The binder covers a target surface made of an exposed strand edge, neighbouring helices and a loop bearing aromatic residues, with charged side chains around the nonpolar patches. The target is a Tir chaperone family protein from Desulfovibrio vulgaris.

Target sequence: MTIRENAQQILDGLAETLQCGPLAFDDANKVDFGIDEDMGAIIYLSEDTSSLVVSIIPGRVDPDDTGLLYDILCGNYMWGFSAGGNMGIDRETGLLSIHRLIELPVDVAGDPMAFPELFAAMVGAARYWRARLAPEGTAPAASGAPTDFSGMIRI

Starting binder: QRIYVKEENLNFYAALKKMLKELLEEIEEIKKKYGSDVEDLYDFYEEVEEELEENEDSDDFDDVFTLIFKLRLMIYKFLIKN

The binder lays its N-terminal loop along the strand, while its helices 1 and 3 cover the adjoining surface. All structures and outcomes here come from computation, not from measurement. Each mutant is made from the best design so far and compared with it.

## Mutant 1

Problem: What does K18F, in binder helix 1, do?

Solution: The predicted effect is strongly negative. Lysine forms salt bridges with target D111 and E117, whereas phenylalanine only grazes E117. This acidic patch probably needs a positive partner.

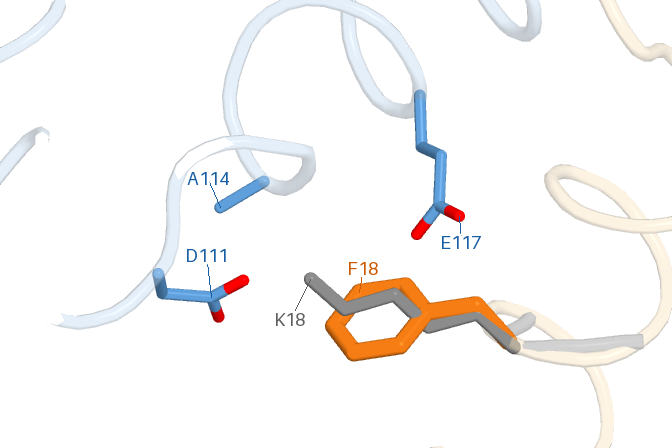
K18F is shown with the old side chain in gray, the new one in orange and target D111, A114 and E117 in blue. These views use one predicted model apiece and draw its polar contacts as dashes; only those that persist from model to model count as bonds in the text.

## Mutant 2

Problem: How do L10F in the loop and F65A in helix 3 fare?

Solution: Their predicted effect is strongly negative. Binder L10 nestles among target L18, F119, A120 and V123, and binder F65 covers target A121 and G124. The mutant cannot be placed reliably, so crowding one site and emptying the other are only possible explanations.

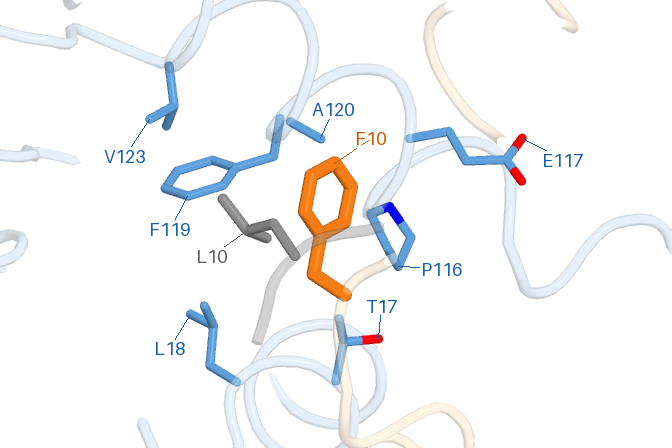
L10F is overlaid on the earlier pose, near target L18, F119, A120 and V123.

## Mutant 3

Problem: What happens with K18R?

Solution: The predicted effect is positive, making this the best design so far. Arginine keeps the salt bridges to target D111 and E117 and also rests against A114 and E117. Its broad guanidinium group plausibly adds contact while preserving charge.

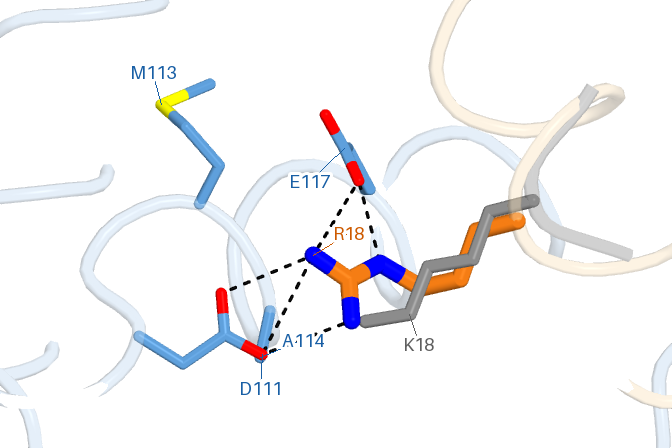
K18R is shown beside target D111, A114 and E117.

## Mutant 4

Problem: Does the loop mutation I3L matter?

Solution: The predicted effect is neutral, so I3 stays. Both residues touch target F33 and make a backbone hydrogen bond with G34. Leucine also reaches target C20, to no evident benefit.

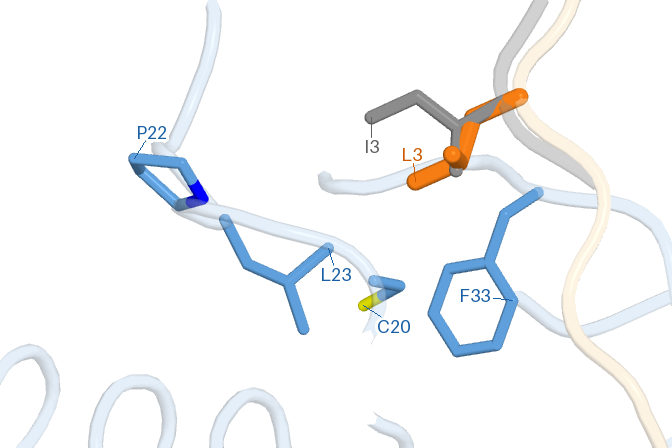
I3L is shown near target C20, L23 and F33.

## Mutant 5

Problem: What follows from R2H in the loop with T66Y in helix 3?

Solution: The prediction is essentially unchanged, and neither is kept. Histidine gives up the salt bridge to target D32 and contact with F33. Tyrosine retains target Y128 and trades M152 for F81. The changes may be unimportant or may offset each other.

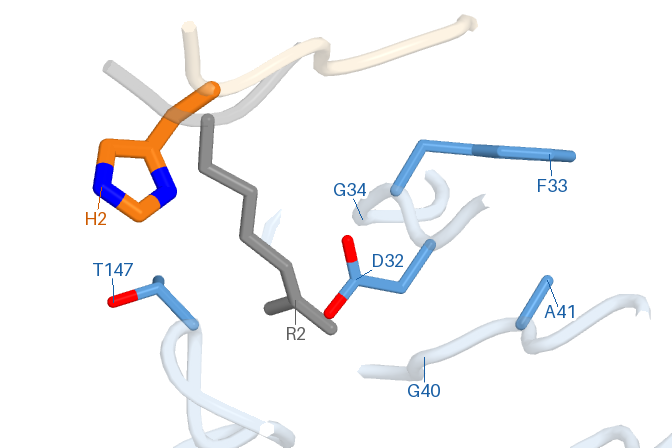
R2H is shown beside target D32, F33 and G34.

## Mutant 6

Problem: How do E7D in the loop and R72D in helix 3 fare?

Solution: The pair has a large negative predicted effect. Binder D7 still pairs with target R127 and sits near the like-charged D36, but no longer reaches V123. Binder D72 loses arginine's hydrogen bond to the target W79 backbone and its contact with G80. Either mutation could be responsible.

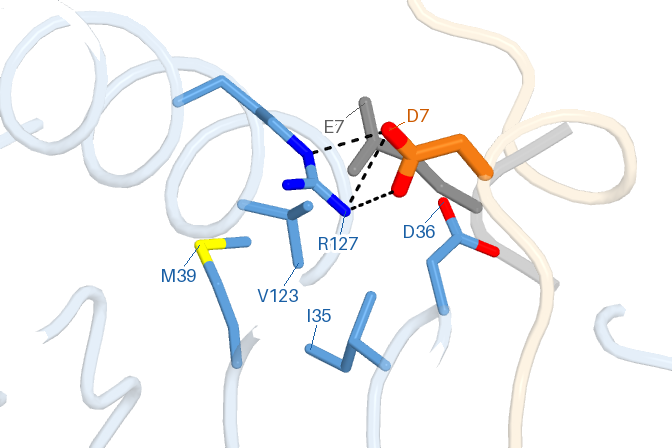
E7D is shown with target D36, V123 and R127.

## Mutant 7

Problem: What about E7S together with L73M in helix 3?

Solution: The predicted effect is positive, and both carry forward. Serine replaces a negative charge beside target D36 with a hydrogen bond to it, probably relieving repulsion. Target R127 loses binder E7 but pairs with binder D62 instead. Methionine touches target F81 as leucine does, and its share of the gain is unknown.

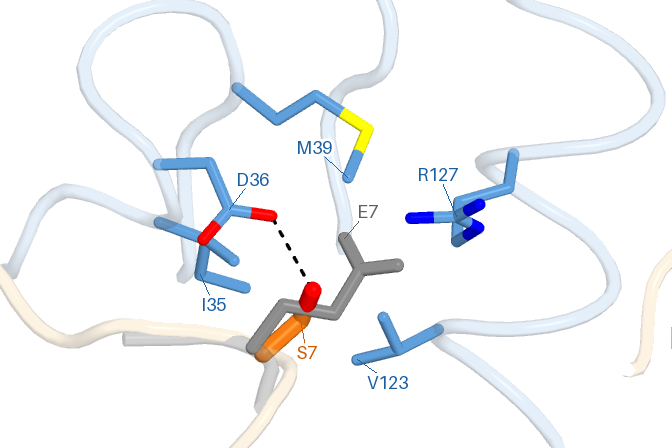
E7S is shown with target D36, V123 and R127.

## Mutant 8

Problem: What do R2I in the loop and A15N in helix 1 do?

Solution: The predicted effect is strongly negative. Isoleucine cannot reproduce arginine's salt bridge with target D32, and asparagine may fit poorly where alanine lies against target E117 and A120. No dependable arrangement of the complex emerges to distinguish these ideas.

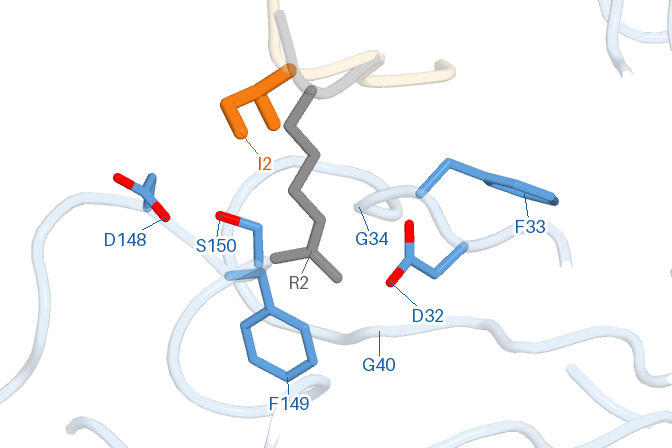
R2I is shown near target D32, F33 and F149.

## Mutant 9

Problem: How does the design respond to K6I in the loop and M19E in helix 1?

Solution: A large negative effect is predicted. Binder position 6 hardly meets the target in either form. M19E puts a charge where methionine rests on the nonpolar target A121, a plausible but unisolated cause. Helix 3 also loses links to target W79, R127 and Y128.

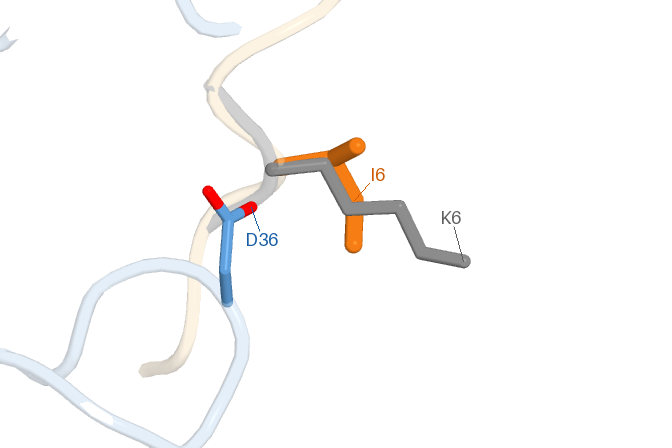
K6I is shown beside target D36.

## Mutant 10

Problem: What comes of L10I in the loop plus F69W in helix 3?

Solution: The predicted effect is negative. Isoleucine keeps target A120 and V123 but loses L18 and F119. Tryptophan stays on target F81 but leaves A125 and Y128 for G80 and A83. The whole binder shifts, suggesting that shape matters as well as hydrophobicity.

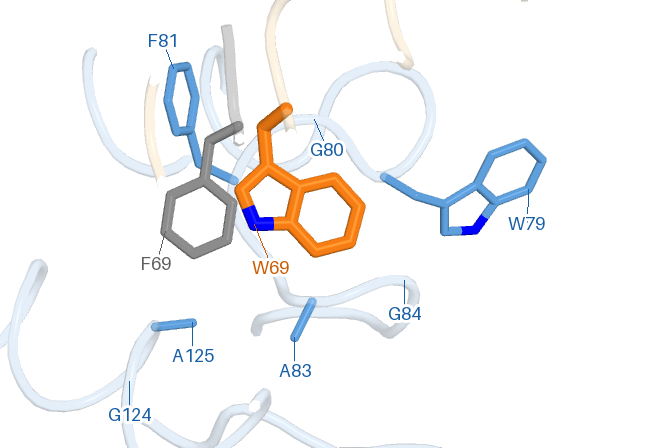
F69W is shown among target G80, F81, A83 and A125.

## Mutant 11

Problem: What does K6P do in the loop?

Solution: Its predicted effect is neutral, and K6 remains. Lysine only brushes target L18 and D36, and proline brushes D36, so there seems little side-chain contact to lose.

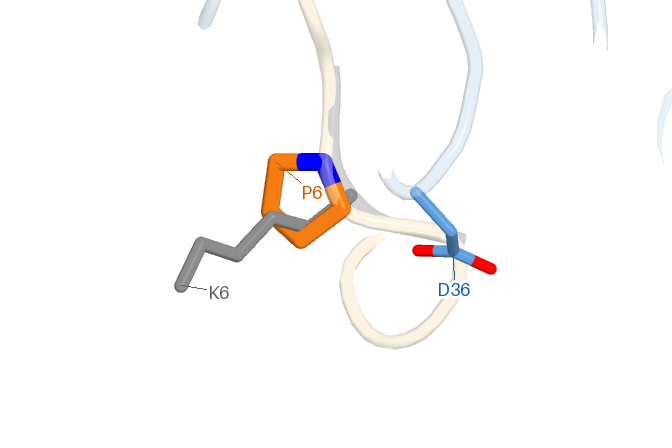
K6P is shown beside target D36.

## Mutant 12

Problem: How does F65I, in helix 3, fare?

Solution: The predicted effect is negative. Phenylalanine spans target A121 and G124, while isoleucine reaches only G124, and the salt bridge from binder D62 to target R127 disappears. A flat ring probably covers these small residues better than a short, branched chain.

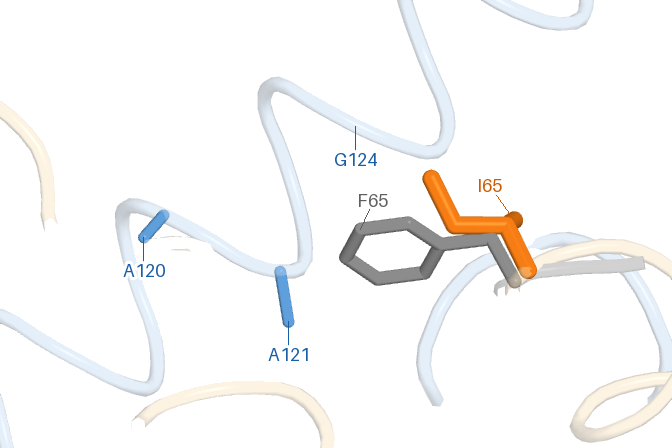
F65I is shown against target A120, A121 and G124.

## Mutant 13

Problem: What happens when R2L accompanies R72V?

Solution: Together they are neutral in prediction, and neither is adopted. Leucine loses the salt bridge to target D32 and contacts with F33. Valine still touches target G80 but drops the hydrogen bond to W79. Neither arginine appears essential.

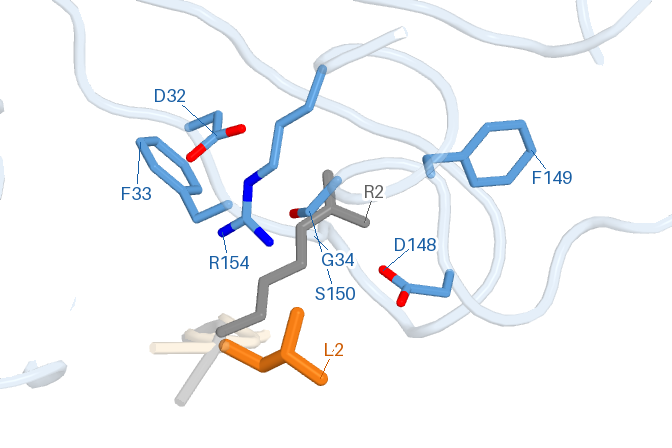
R2L is shown near target D32, F33, S150 and R154.

## Mutant 14

Problem: What do Y4N in the loop and K70M in helix 3 change?

Solution: The predicted effect is neutral, so both are set aside. Asparagine keeps tyrosine's contacts with target G34 and E37 and adds hydrogen bonds to I35 and E37. Methionine exchanges a glancing touch on target F81 for contact with I155. The contacts do not explain the lack of gain.

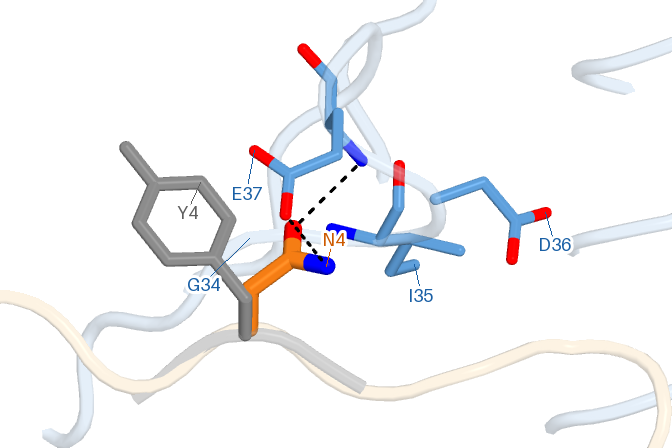
Y4N is shown along target G34, I35, D36 and E37.

## Mutant 15

Problem: What if Y4N comes with R18V instead?

Solution: This time the predicted effect is negative. Asparagine again bonds to the target backbone, but valine loses the salt bridges to target D111 and E117, and binder D62 parts from target R127. The missing charge at binder position 18 is the likelier cause, given K18F.

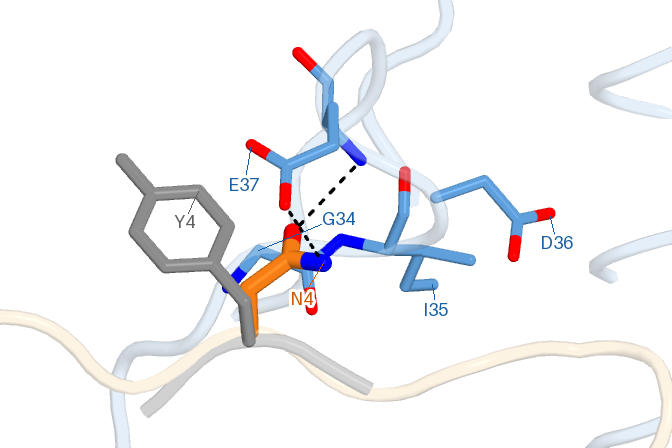
Y4N is shown beside target G34, I35, D36 and E37.

## Mutant 16

Problem: What does F69I do in helix 3?

Solution: It has a negative predicted effect. Isoleucine touches target G80 and F81 but misses A125 and Y128. Binder F65 also slips off target A121 and G124, and binder D62 loses its salt bridge. Since tryptophan misses the same two residues, phenylalanine seems best shaped to span this site.

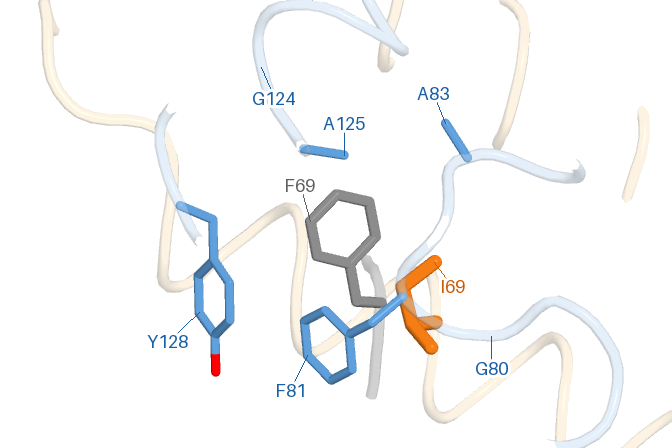
F69I is shown among target G80, F81, A125 and Y128.

## Mutant 17

Problem: How do F12H and R18L, both in helix 1, fare?

Solution: The predicted effect is strongly negative, and the binder's placement becomes uncertain. Histidine is more polar than the phenylalanine lying on target A120 and V123, and leucine cannot form salt bridges with target D111 and E117. Both may contribute.

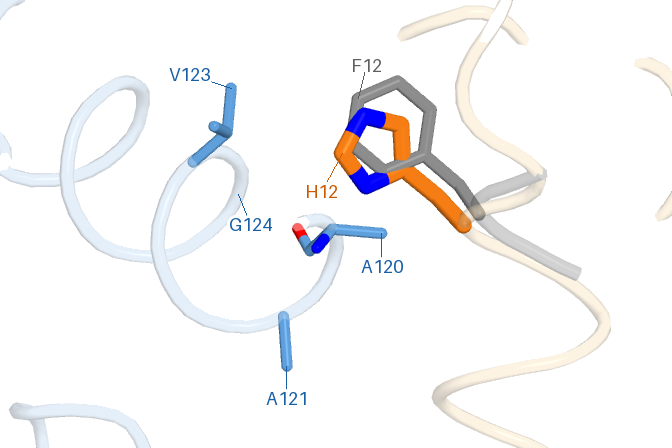
F12H is shown near target A120 and V123.

## Mutant 18

Problem: What results from V5P in the loop with R18K?

Solution: A strongly negative effect is predicted. Proline lacks a backbone NH and loses valine's hydrogen bond to target G34 and contact with I35. Binder I3 also loses its bond to G34, suggesting disrupted strand pairing. Lysine here only skims target E117, without arginine's salt bridges, so proline cannot take all the blame.

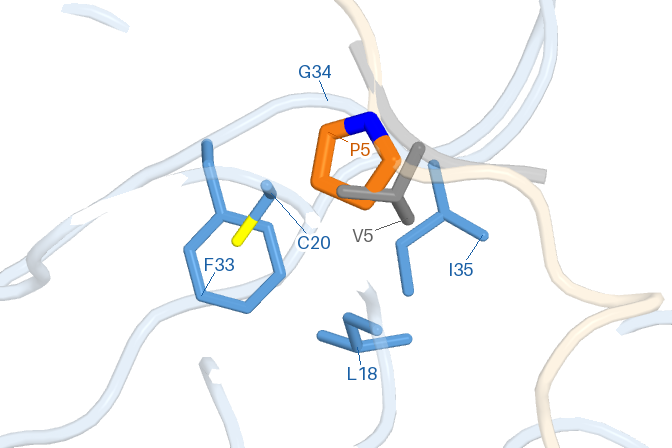
V5P is shown with target L18, C20, F33, G34 and I35.

## Mutant 19

Problem: What do N9Q in the loop and Y76N in helix 3 do?

Solution: Their predicted effect is positive, and both are kept. Glutamine stays against target L18 but loses the hydrogen bond to its backbone. Binder N76 keeps contact with target M78 and adds a hydrogen bond to its backbone, while binder R72 loses its bond to target W79. The new bond may help, but these exchanges do not clearly explain the gain.

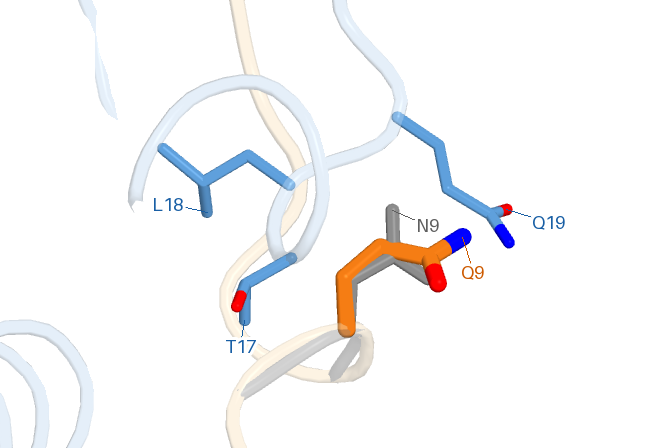
N9Q is shown beside target T17, L18 and Q19.

## What the predictions favor

The best design overall carries E7S, N9Q, K18R, L73M and Y76N. Their combined predicted effect is strongly positive relative to the start, and the interface is modelled with confidence.

Final binder: QRIYVKSEQLNFYAALKRMLKELLEEIEEIKKKYGSDVEDLYDFYEEVEEELEENEDSDDFDDVFTLIFKLRMMINKFLIKN

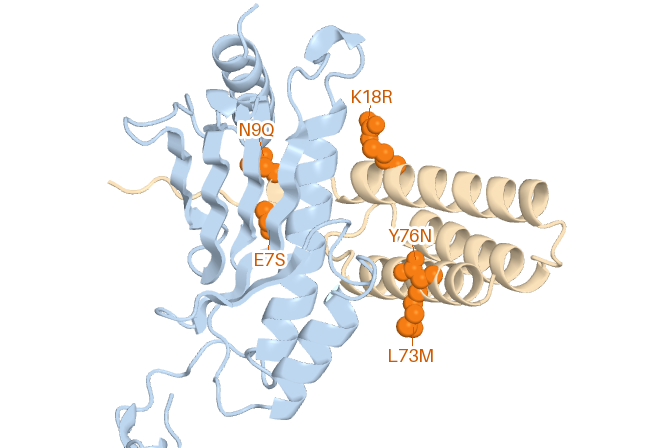
The final complex is shown with the target in pale blue, the binder in pale orange and the mutated side chains as orange spheres.

The predictions favor a binder loop that pairs its backbone with target G34 and D36 through positions 3 and 5, which argues against proline at 5. Binder L10 and F12 supply nonpolar cover around target A120 and V123, with a small A15 and an uncharged M19 nearby, although the evidence for these positions comes from paired mutations. Phenylalanine is preferred to isoleucine at both binder 65 and 69, where the rings cover target A121, G124, A125, Y128 and F81.

Among polar positions, the clearest preference is arginine at binder 18, facing target D111 and E117. Serine at binder 7 beside target D36 and asparagine at binder 76 beside target M78 each belong to a favorable pair. Binder positions 2, 4 and 6 tolerate some change, and extra hydrogen bonds do not guarantee a gain. The predictions favor avoiding a nonpolar residue opposite the acidic patch, added polarity against the target's nonpolar helix face, and changes of shape in the side chains that already fit it.